# Designing a minibinder for a Chitinophaga prohead serine protease

The target is a prohead serine protease from Chitinophaga.

Target sequence: MQIELKRIEYSARLSEETLAFSADIYIDGQKAGYASNNGQGGSTDYHWYDEKGRLLIQSAEKYCKSLPAEVNEDIVVDGKPLTIEMTLETFIDNLMGKHLMDKEMKAFQRKMYKETKTGIVFGIENQQYKVVKFVNRTIEDILSKPGGAELLKQTIIKNVIPKLLANPGYKILNNNIPKEIIELAMQQMQISQLDAGKKRVIKPPGSANKRGPAKGK

Starting binder sequence: MKRPVKETEDYRYVFELEGYLLVVKTYKKDPDAPGGEYLEDKVKIFLKEYPKDVDAVFEKYAALL

Folding the sequences together gives this model.
Amino acid sequence: MQIELKRIEYSARLSEETLAFSADIYIDGQKAGYASNNGQGGSTDYHWYDEKGRLLIQSAEKYCKSLPAEVNEDIVVDGKPLTIEMTLETFIDNLMGKHLMDKEMKAFQRKMYKETKTGIVFGIENQQYKVVKFVNRTIEDILSKPGGAELLKQTIIKNVIPKLLANPGYKILNNNIPKEIIELAMQQMQISQLDAGKKRVIKPPGSANKRGPAKGK
Amino acid sequence: MKRPVKETEDYRYVFELEGYLLVVKTYKKDPDAPGGEYLEDKVKIFLKEYPKDVDAVFEKYAALL
């Protein structure tokens, strides 16, 4: 059985304790009813449009009851993770949650892409990122001028590579920086690290510990 | 939008949460800086789950600092 939401209307403003939304419910490609929540922490209500919709919704209720219960690993009751019976209401809430997550991921990706125009973006793709921003300049403008490649390289060495080393899995996410600039920056930093280690290993005075675990995420 | 703050001797952390987006700003306290601090770090995090309990999200991420 395929249960879908269509014509979703969402209000972030009205979403105080629950998602504030309305949508049509489609069951096996057929318009059966609608669902709504006012965003104030109450249950999601659903209704059928007609008698055919009533039969479709009742079948969907039985289908959802046959599905595995949801498990919340973060909540433990009597030594076991909390389980929540799958209902049509919960199923609809999960569909709405996925719809909103997909929409917000697209917005996150667009915002990150915009940041690559005026800065060096680095992090874990589709999860998190940081930006080293240039004041009143674009990457394209910097690269178009003499010394621009060297400026980017030195910025990567000074302000980006230390954070890549402190955060495993981080990488530069820009598509608008020539890879050779990134490679030269990494190579130059590696040579400097080898020379420092070759001379003497002196433990830095506690400064890395004071900067805290936020840099080691 | 809630903006909880964590403060230590050397740092001030500002949390900004909207939907699935968490922004964590780290200000380093510096008497020589204009206003006594400067923004040292900012990370934008896409959460894996919609945060039903904002205070729980703050506690989870503040504990990592």
């Amino acid at each position: 059985m395929q249960i879908e939401l269509k014509r979703i209307e969402y209000s972030a403003r009205l979403s105080e304790e629950t998602l504030a939304f309305s949508a049509d419910i489609y069951i096996d490609g057929q318009k059966a009813g609608y669902a709504s929540n006012n965003g104030q922490g109450g249950s999601t209500d659903y209704h059928w449009y007609d008698e055919k919709g009533r039969l479709l919704i009742q079948s969907a209720e039985k289908y959802c009851k046959s599905l595995p219960a949801e498990v919340n690993e973060d909540i433990v009751v009597d030594g076991k993770p909390l389980t929540i019976e799958m209902t049509l209401e919960t199923f609809i809430d999960n569909l709405m949650g996925k719809h909103l997550m997909d929409k917000e991921m697209k917005a996150f990706q667009r915002k990150m892409y915009k940041e690559t125009k005026t800065g060096i973006v680095f992090g874990i793709e589709n999860q998190q990122y940081k930006v080293v921003k240039f004041v009143n300049r674009t990457i394209e403008d910097i690269l178009s001028k003499p010394g621009g490649a060297e400026l980017l390289k030195q910025t990567i060495i000074k302000n980006v590579i230390p954070k890549l080393l402190a955060n495993p899995g981080y990488k530069i996410l820009n598509n608008n920086i020539p890879k050779e600039i990134i490679e030269l920056a990494m190579q130059q930093m590696q040579i400097s690290q080898l020379d420092a280690g070759k001379k003497r290993v002196i433990k830095p005075p506690g400064s890395a510990n004071k900067r805290g675990p936020a840099k080691g995420k | 939008m809630k903006r909880p703050v964590k403060e230590t001797e050397d740092y001030r952390y500002v949390f900004e949460l909207e939907g699935y987006l968490l922004v964590v700003k780290t200000y380093k306290k510096d008497p020589d800086a204009p206003g006594g601090e400067y923004l040292e770090d900012k990370v934008k995090i896409f959460l894996k789950e919609y945060p039903k309990d904002v205070d729980a999200v703050f506690e989870k991420y503040a504990a990592l600092l």

Every structure and binding outcome here is predicted by computer, and none has been measured.

## Candidate 1: Y13H

The binder's Y13 sits in its second strand and makes no lasting contact with the target. In the Y13H variant, predicted binding is far weaker than in the starting design, which remains the running best.

The variant has no reliable placement on the target. Lost contacts cannot explain this, though the tyrosine may help support the binder's own fold.

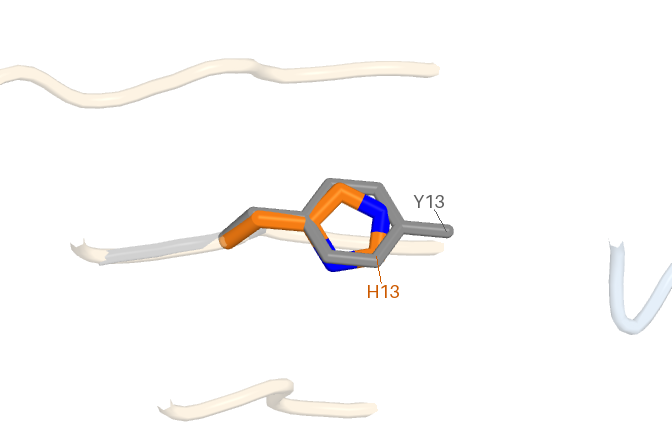
Y13H overlaid on the earlier pose, with the old side chain gray and the new one orange; target residues, blue in these close-ups, are too distant to appear. Dashes in these pictures mark polar contacts in a single prediction; the text counts only contacts that most of the models share.

## Candidate 2: L64I

L64 lies in the binder's helix, with no regular partner on the target. Carrying L64I, the modelled complex appears about as stable as the running best, and the replacement is not kept.

Isoleucine also stays out of the interface, so this conservative swap probably changes little that the target can sense.

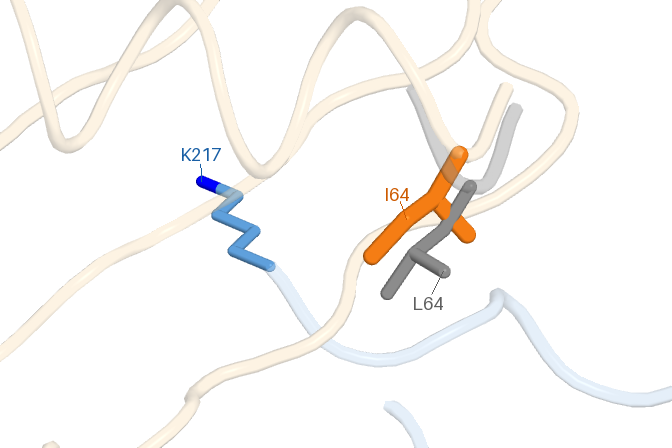
L64I, shown with target K217.

## Candidate 3: E40N

E40, in the binder's fourth strand, only grazes target K163. The binder carrying E40N is predicted to underperform the running best by a wide margin, so E40 stays.

No dependable binding arrangement emerges. Losing a negative charge near a lysine could matter, but so faint a contact hardly accounts for the size of the drop.

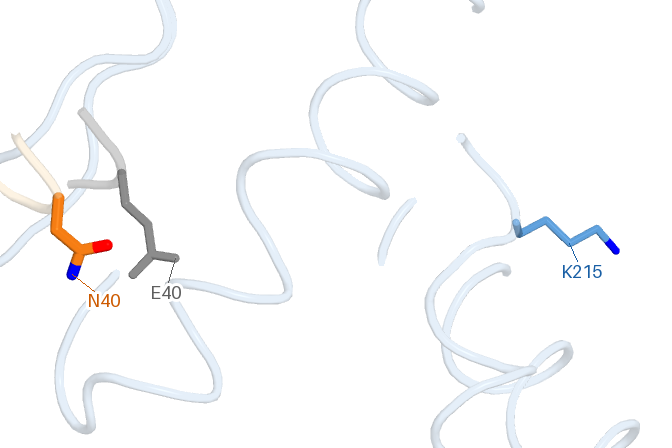
E40N, shown with target K215.

## Candidate 4: F46L

Farther along that strand, the binder's F46 rests against target M101, E104, M105, F108 and Q127, and forms a backbone hydrogen bond with Q127. The F46L variant, set against the running best, is a stronger predicted binder and takes its place.

Leucine keeps the backbone bond and all four contacts on the target helix, giving up only the packing against Q127. In this design, a smaller hydrophobic side chain may settle more easily onto the largely nonpolar patch.

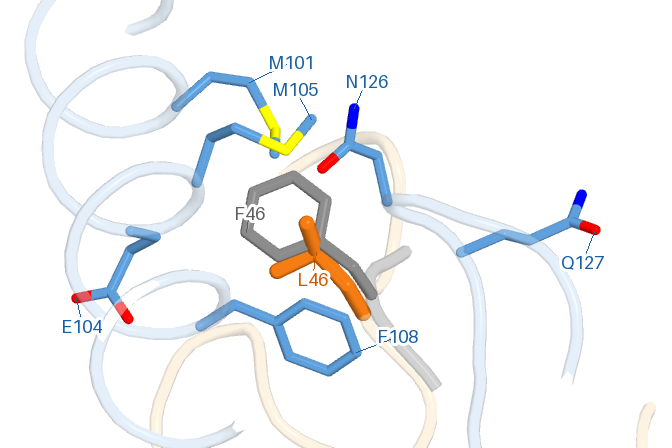
F46L among target M101, E104, M105, F108, N126 and Q127.

## Candidate 5: Y50D

The binder's loop residue Y50 touches target L19 and hydrogen bonds to the backbone of target S15. With Y50D, predicted engagement of the target intensifies, and the running best now carries F46L and Y50D.

Aspartate finds no consistent partner, and the binder's Y20 also loses its contact with target L100. The contacts therefore do not explain the gain. Perhaps the loop is more comfortable with a small, charged residue facing water.

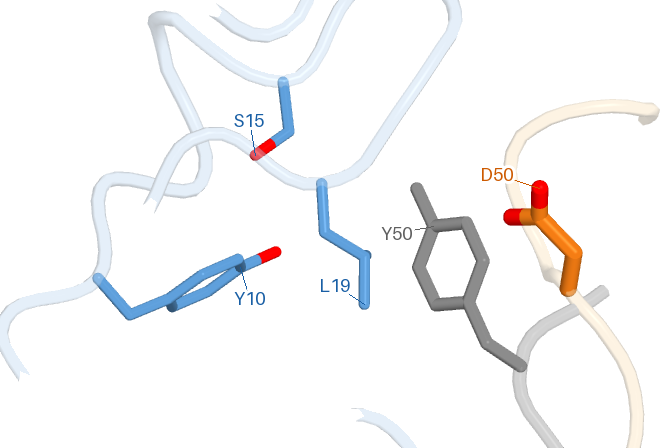
Y50D, shown with target Y10, S15 and L19.

## Candidate 6: L46F

This replacement restores the original phenylalanine where the binder's L46 meets target E104, M105 and F108 and bonds to the Q127 backbone. In the L46F variant, the hold on the target is predicted to be much weaker than in the running best. Leucine stays.

The binder cannot be placed with confidence. Since it differs from the starting design only by Y50D, the benefit of that aspartate seems to depend on the surrounding sequence.

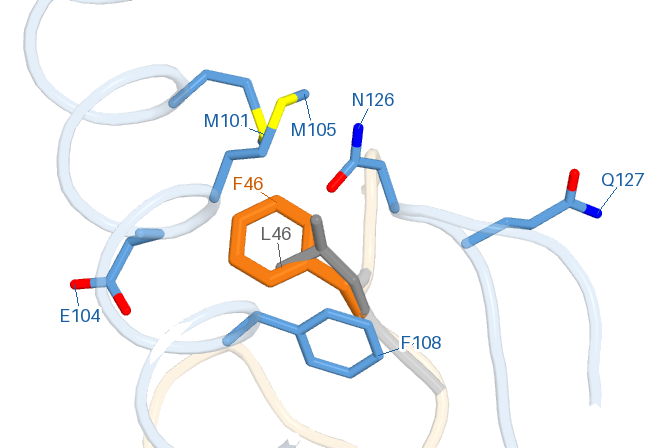
L46F overlaid on the earlier pose, with target M101, E104, M105, F108 and Q127.

## Candidate 7: I45F

Next door in the fourth strand, the binder's I45 leans on target Q128. Carrying I45F, the computed complex appears far less stable than the running best, and the replacement is dropped.

The prediction settles on no clear docking position. Isoleucine's branched shape favors strands, and a bulky ring may crowd the place where the two backbones pair.

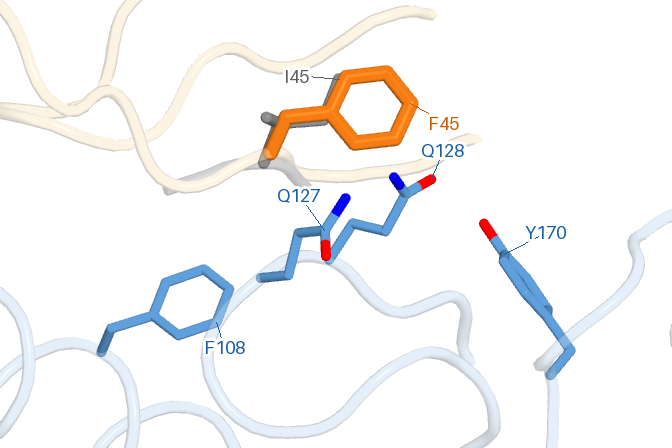
I45F overlaid on the earlier pose, with target F108, Q127, Q128 and Y170.

## Candidate 8: Y20R

Y20, in a binder loop, lies against target M101 and E104. With Y20R, the binder falls far short of the running best in predicted binding, so tyrosine is retained.

Arginine could in principle pair with E104, yet no trustworthy complex emerges. This version of the binder may rely on the packing that the tyrosine ring supplies.

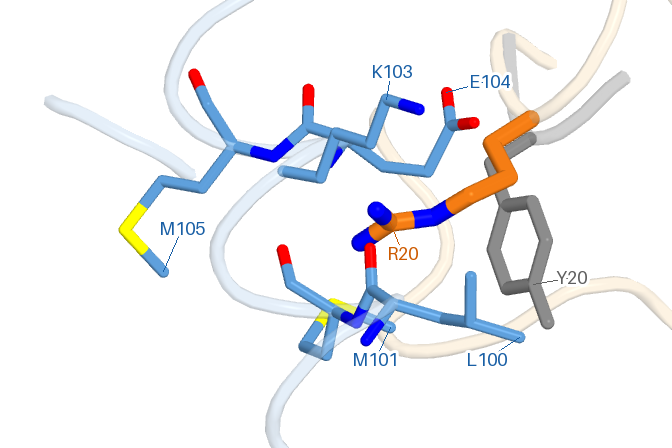
Y20R overlaid on the earlier pose, with target L100, M101, K103, E104 and M105.

## Candidate 9: P4Y, L46F and K48R

Three binder replacements arrive together. P4, in the first strand, has no regular target contact. L46 touches target E104, M105 and F108 and bonds to the Q127 backbone, while the loop residue K48 just brushes target M101 and N126. Set against the running best, the triple variant is a stronger predicted binder, and all three replacements carry forward.

Y4 stays off the interface, F46 adds target M101 to leucine's contacts, and R48 hydrogen bonds to the backbone of target N126. None can be credited individually. Because L46F alone does poorly in candidate 6, one or both companions probably make the ring acceptable.

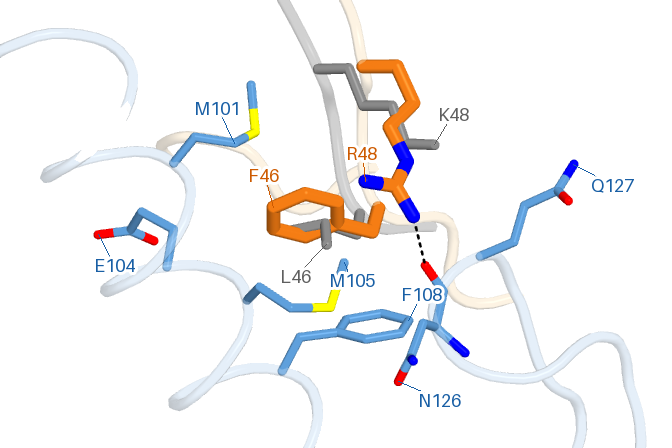
L46F and K48R among target M101, E104, M105, F108, N126 and Q127.

## Candidate 10: V43D

V43, in the binder's fourth strand, nestles against target Q128 and K130. Predicted engagement by the V43D variant wanes sharply, and valine stays.

Aspartate still touches K130 and gains a salt bridge to it, but the Q128 contact disappears and the binder shifts. The charge pair apparently cannot make up for losing a nonpolar side chain well suited to a strand.

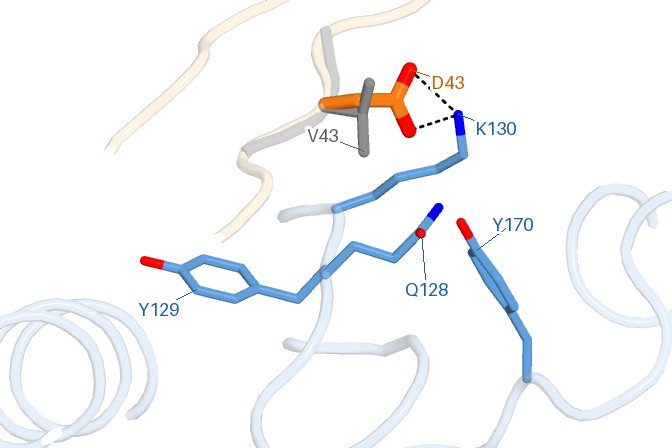
V43D beside target Q128, Y129, K130 and Y170.

## Candidate 11: L64E

This replacement puts a charge in the binder's helix, where L64 still has no persistent target contact. In the L64E variant, binding is predicted to be about as strong as in the running best, which is left unchanged.

Although the binder's position shifts, glutamate picks up no partner. Together with L64I, this suggests a tolerant position.

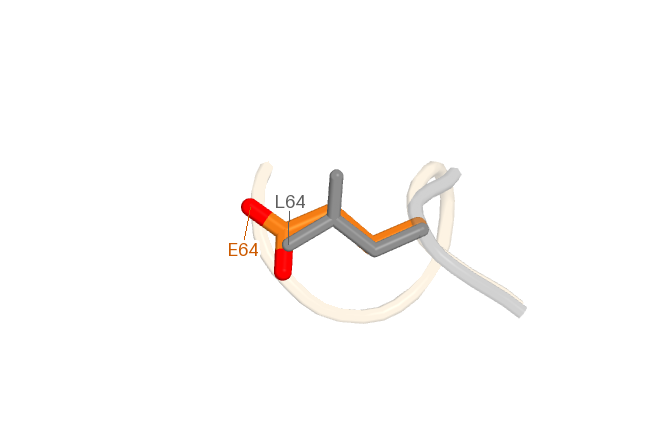
L64E, with no target residue near enough to draw.

## Candidate 12: E40L

The binder's E40, still in only glancing contact with target K163, becomes hydrophobic. Carrying E40L, the modelled complex appears much less stable than the running best, so glutamate is retained.

As with asparagine, there is no convincing placement. Both replacements remove a negative charge, which hints at a role in longer-range attraction or in the binder's own fold.

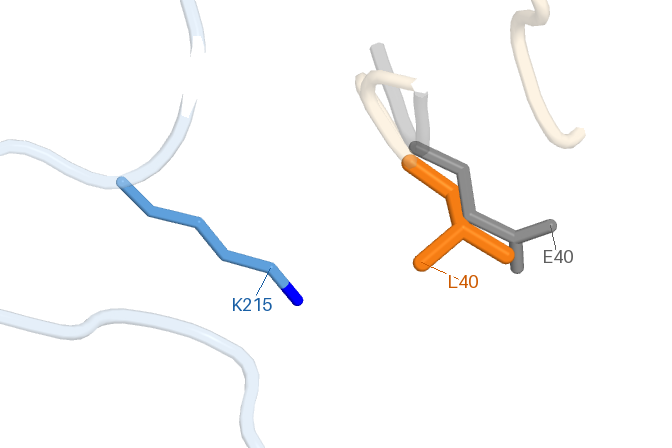
E40L overlaid on the earlier pose, with target K215.

## Candidate 13: Y20R

Y20R returns, now in a binder containing Y4, F46 and R48. The tyrosine again rests on target M101 and E104. This candidate is predicted to outperform the running best in binding the target, and replaces it.

Arginine preserves both contacts and adds a salt bridge and a backbone hydrogen bond with E104. Its long stem can pack while its charged tip meets the glutamate. The contrast with candidate 8 suggests that it needs support from the intervening replacements, possibly F46, which touches the same two target residues.

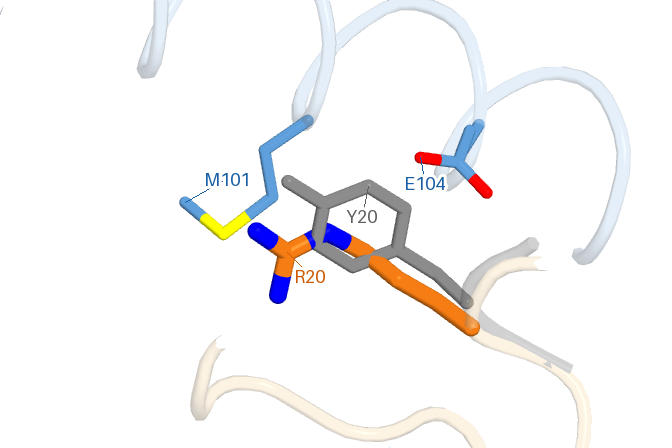
Y20R beside target M101 and E104.

## Candidate 14: D30R

D30 occupies a binder loop with no sustained target contact. The D30R variant, set against the running best, is predicted to be a roughly equivalent binder and is not adopted.

Arginine forms no lasting contact either, which is probably why reversing the charge matters so little.

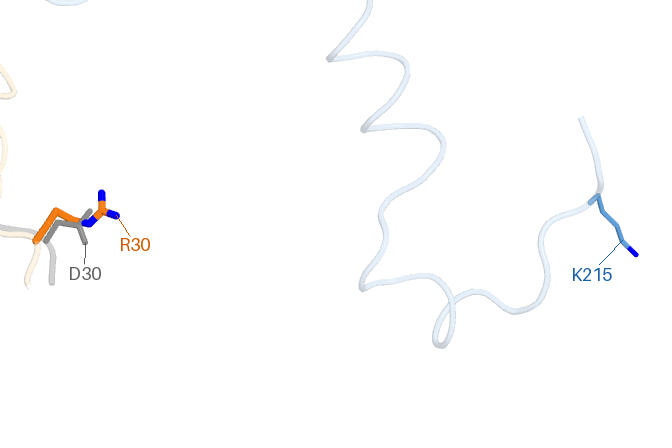
D30R, shown with target K215.

## Candidate 15: F46H

The binder's F46 covers target M101, E104, M105 and F108 while pairing with the Q127 backbone. With F46H, computed engagement of the target falls steeply, and the running best stands.

The binder docks differently, with H46 against target Y34 and S36 and a backbone hydrogen bond to S36. Histidine's smaller, more polar ring is likely a poor match for the methionines and phenylalanine of the original site.

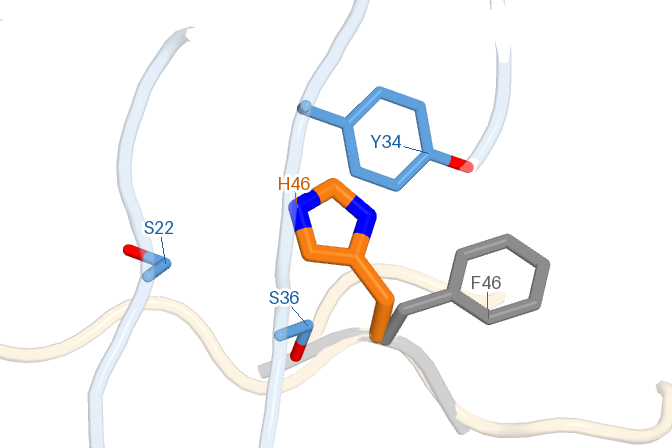
F46H with target S22, Y34 and S36, the earlier binder overlaid on the variant's pose.

## Candidate 16: D32E

The binder's D32 is another loop residue without a regular target partner. In the D32E variant, binding is expected to be about as strong as in the running best, so aspartate stays.

Glutamate keeps the charge and adds a little reach, but gains no stable contact. The extra length seems to make no difference here.

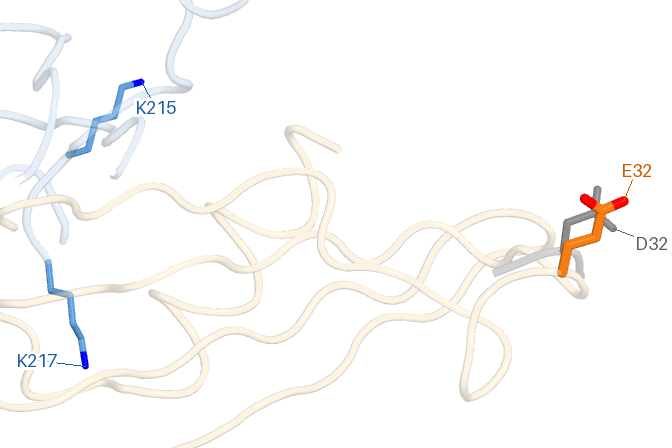
D32E, shown with target K215 and K217.

## Candidate 17: F46V

Valine replaces the binder's F46, removing the ring that spans target M101, E104, M105 and F108. Carrying F46V, the predicted complex appears far less stable than the running best, and phenylalanine is kept.

The binder again docks differently, with V46 touching target Y34 and S36 and making a backbone hydrogen bond to S36. Valine is hydrophobic, but probably too short to cover the patch that leucine and phenylalanine both reach.

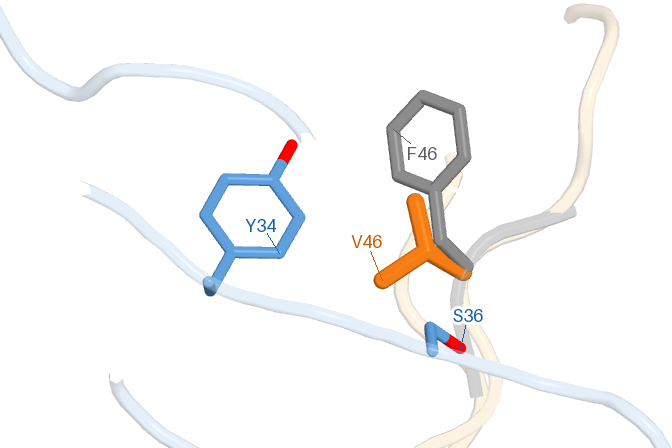
F46V with target Y34 and S36, the earlier binder overlaid on the variant's pose.

## What this target wants from a binder

The best design overall is candidate 13, predicted to bind far better than the start, with a confidently modelled interface. It carries P4Y, Y20R, K48R and Y50D, and position 46 is back to its original phenylalanine.

Final binder sequence: MKRYVKETEDYRYVFELEGRLLVVKTYKKDPDAPGGEYLEDKVKIFLREDPKDVDAVFEKYAALL

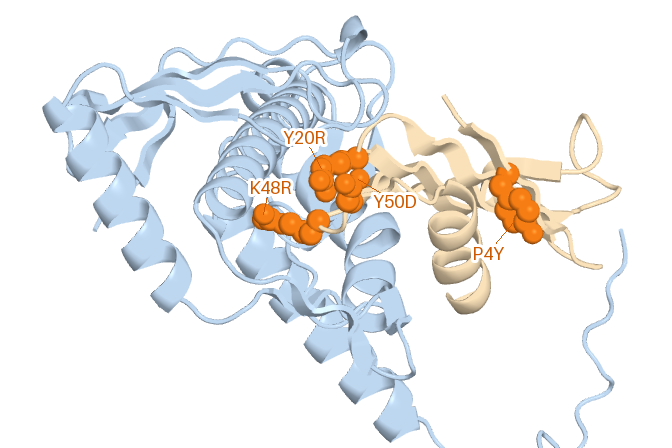
The whole final complex, with the target pale blue, the binder pale orange and side chains that differ from the start as orange spheres.

The predictions favor a binder strand that pairs with a target strand, through backbone hydrogen bonds from binder K44 to target Y129 and from binder F46 to target Q127. Branched, nonpolar side chains suit positions 43 and 45, where valine meets target K130 and isoleucine meets target Q128. Complementary charges line the strand, as binder D41 bridges to target K130 and K163, and binder K44 to target E115, though neither is varied here.

Against the target helix, the predictions favor a sizeable hydrophobic residue at binder position 46, covering M101, E104, M105 and F108, with binder L21 also resting on F108. Leucine does better at 46 in the earlier designs, while phenylalanine works alongside Y4 and R48. In that later setting, arginine is preferred over tyrosine at position 20, where it both packs and pairs with target E104.

The predictions argue against histidine or valine at 46, a bulky ring at 45, aspartate at 43, a neutral residue at 40 and histidine at 13. Binder positions 30, 32 and 64 tolerate the replacements tried. Context matters too: the same Y20R replacement sharply weakens predicted binding in one design and strengthens it in another, so a replacement can deserve a second look once its neighbors change.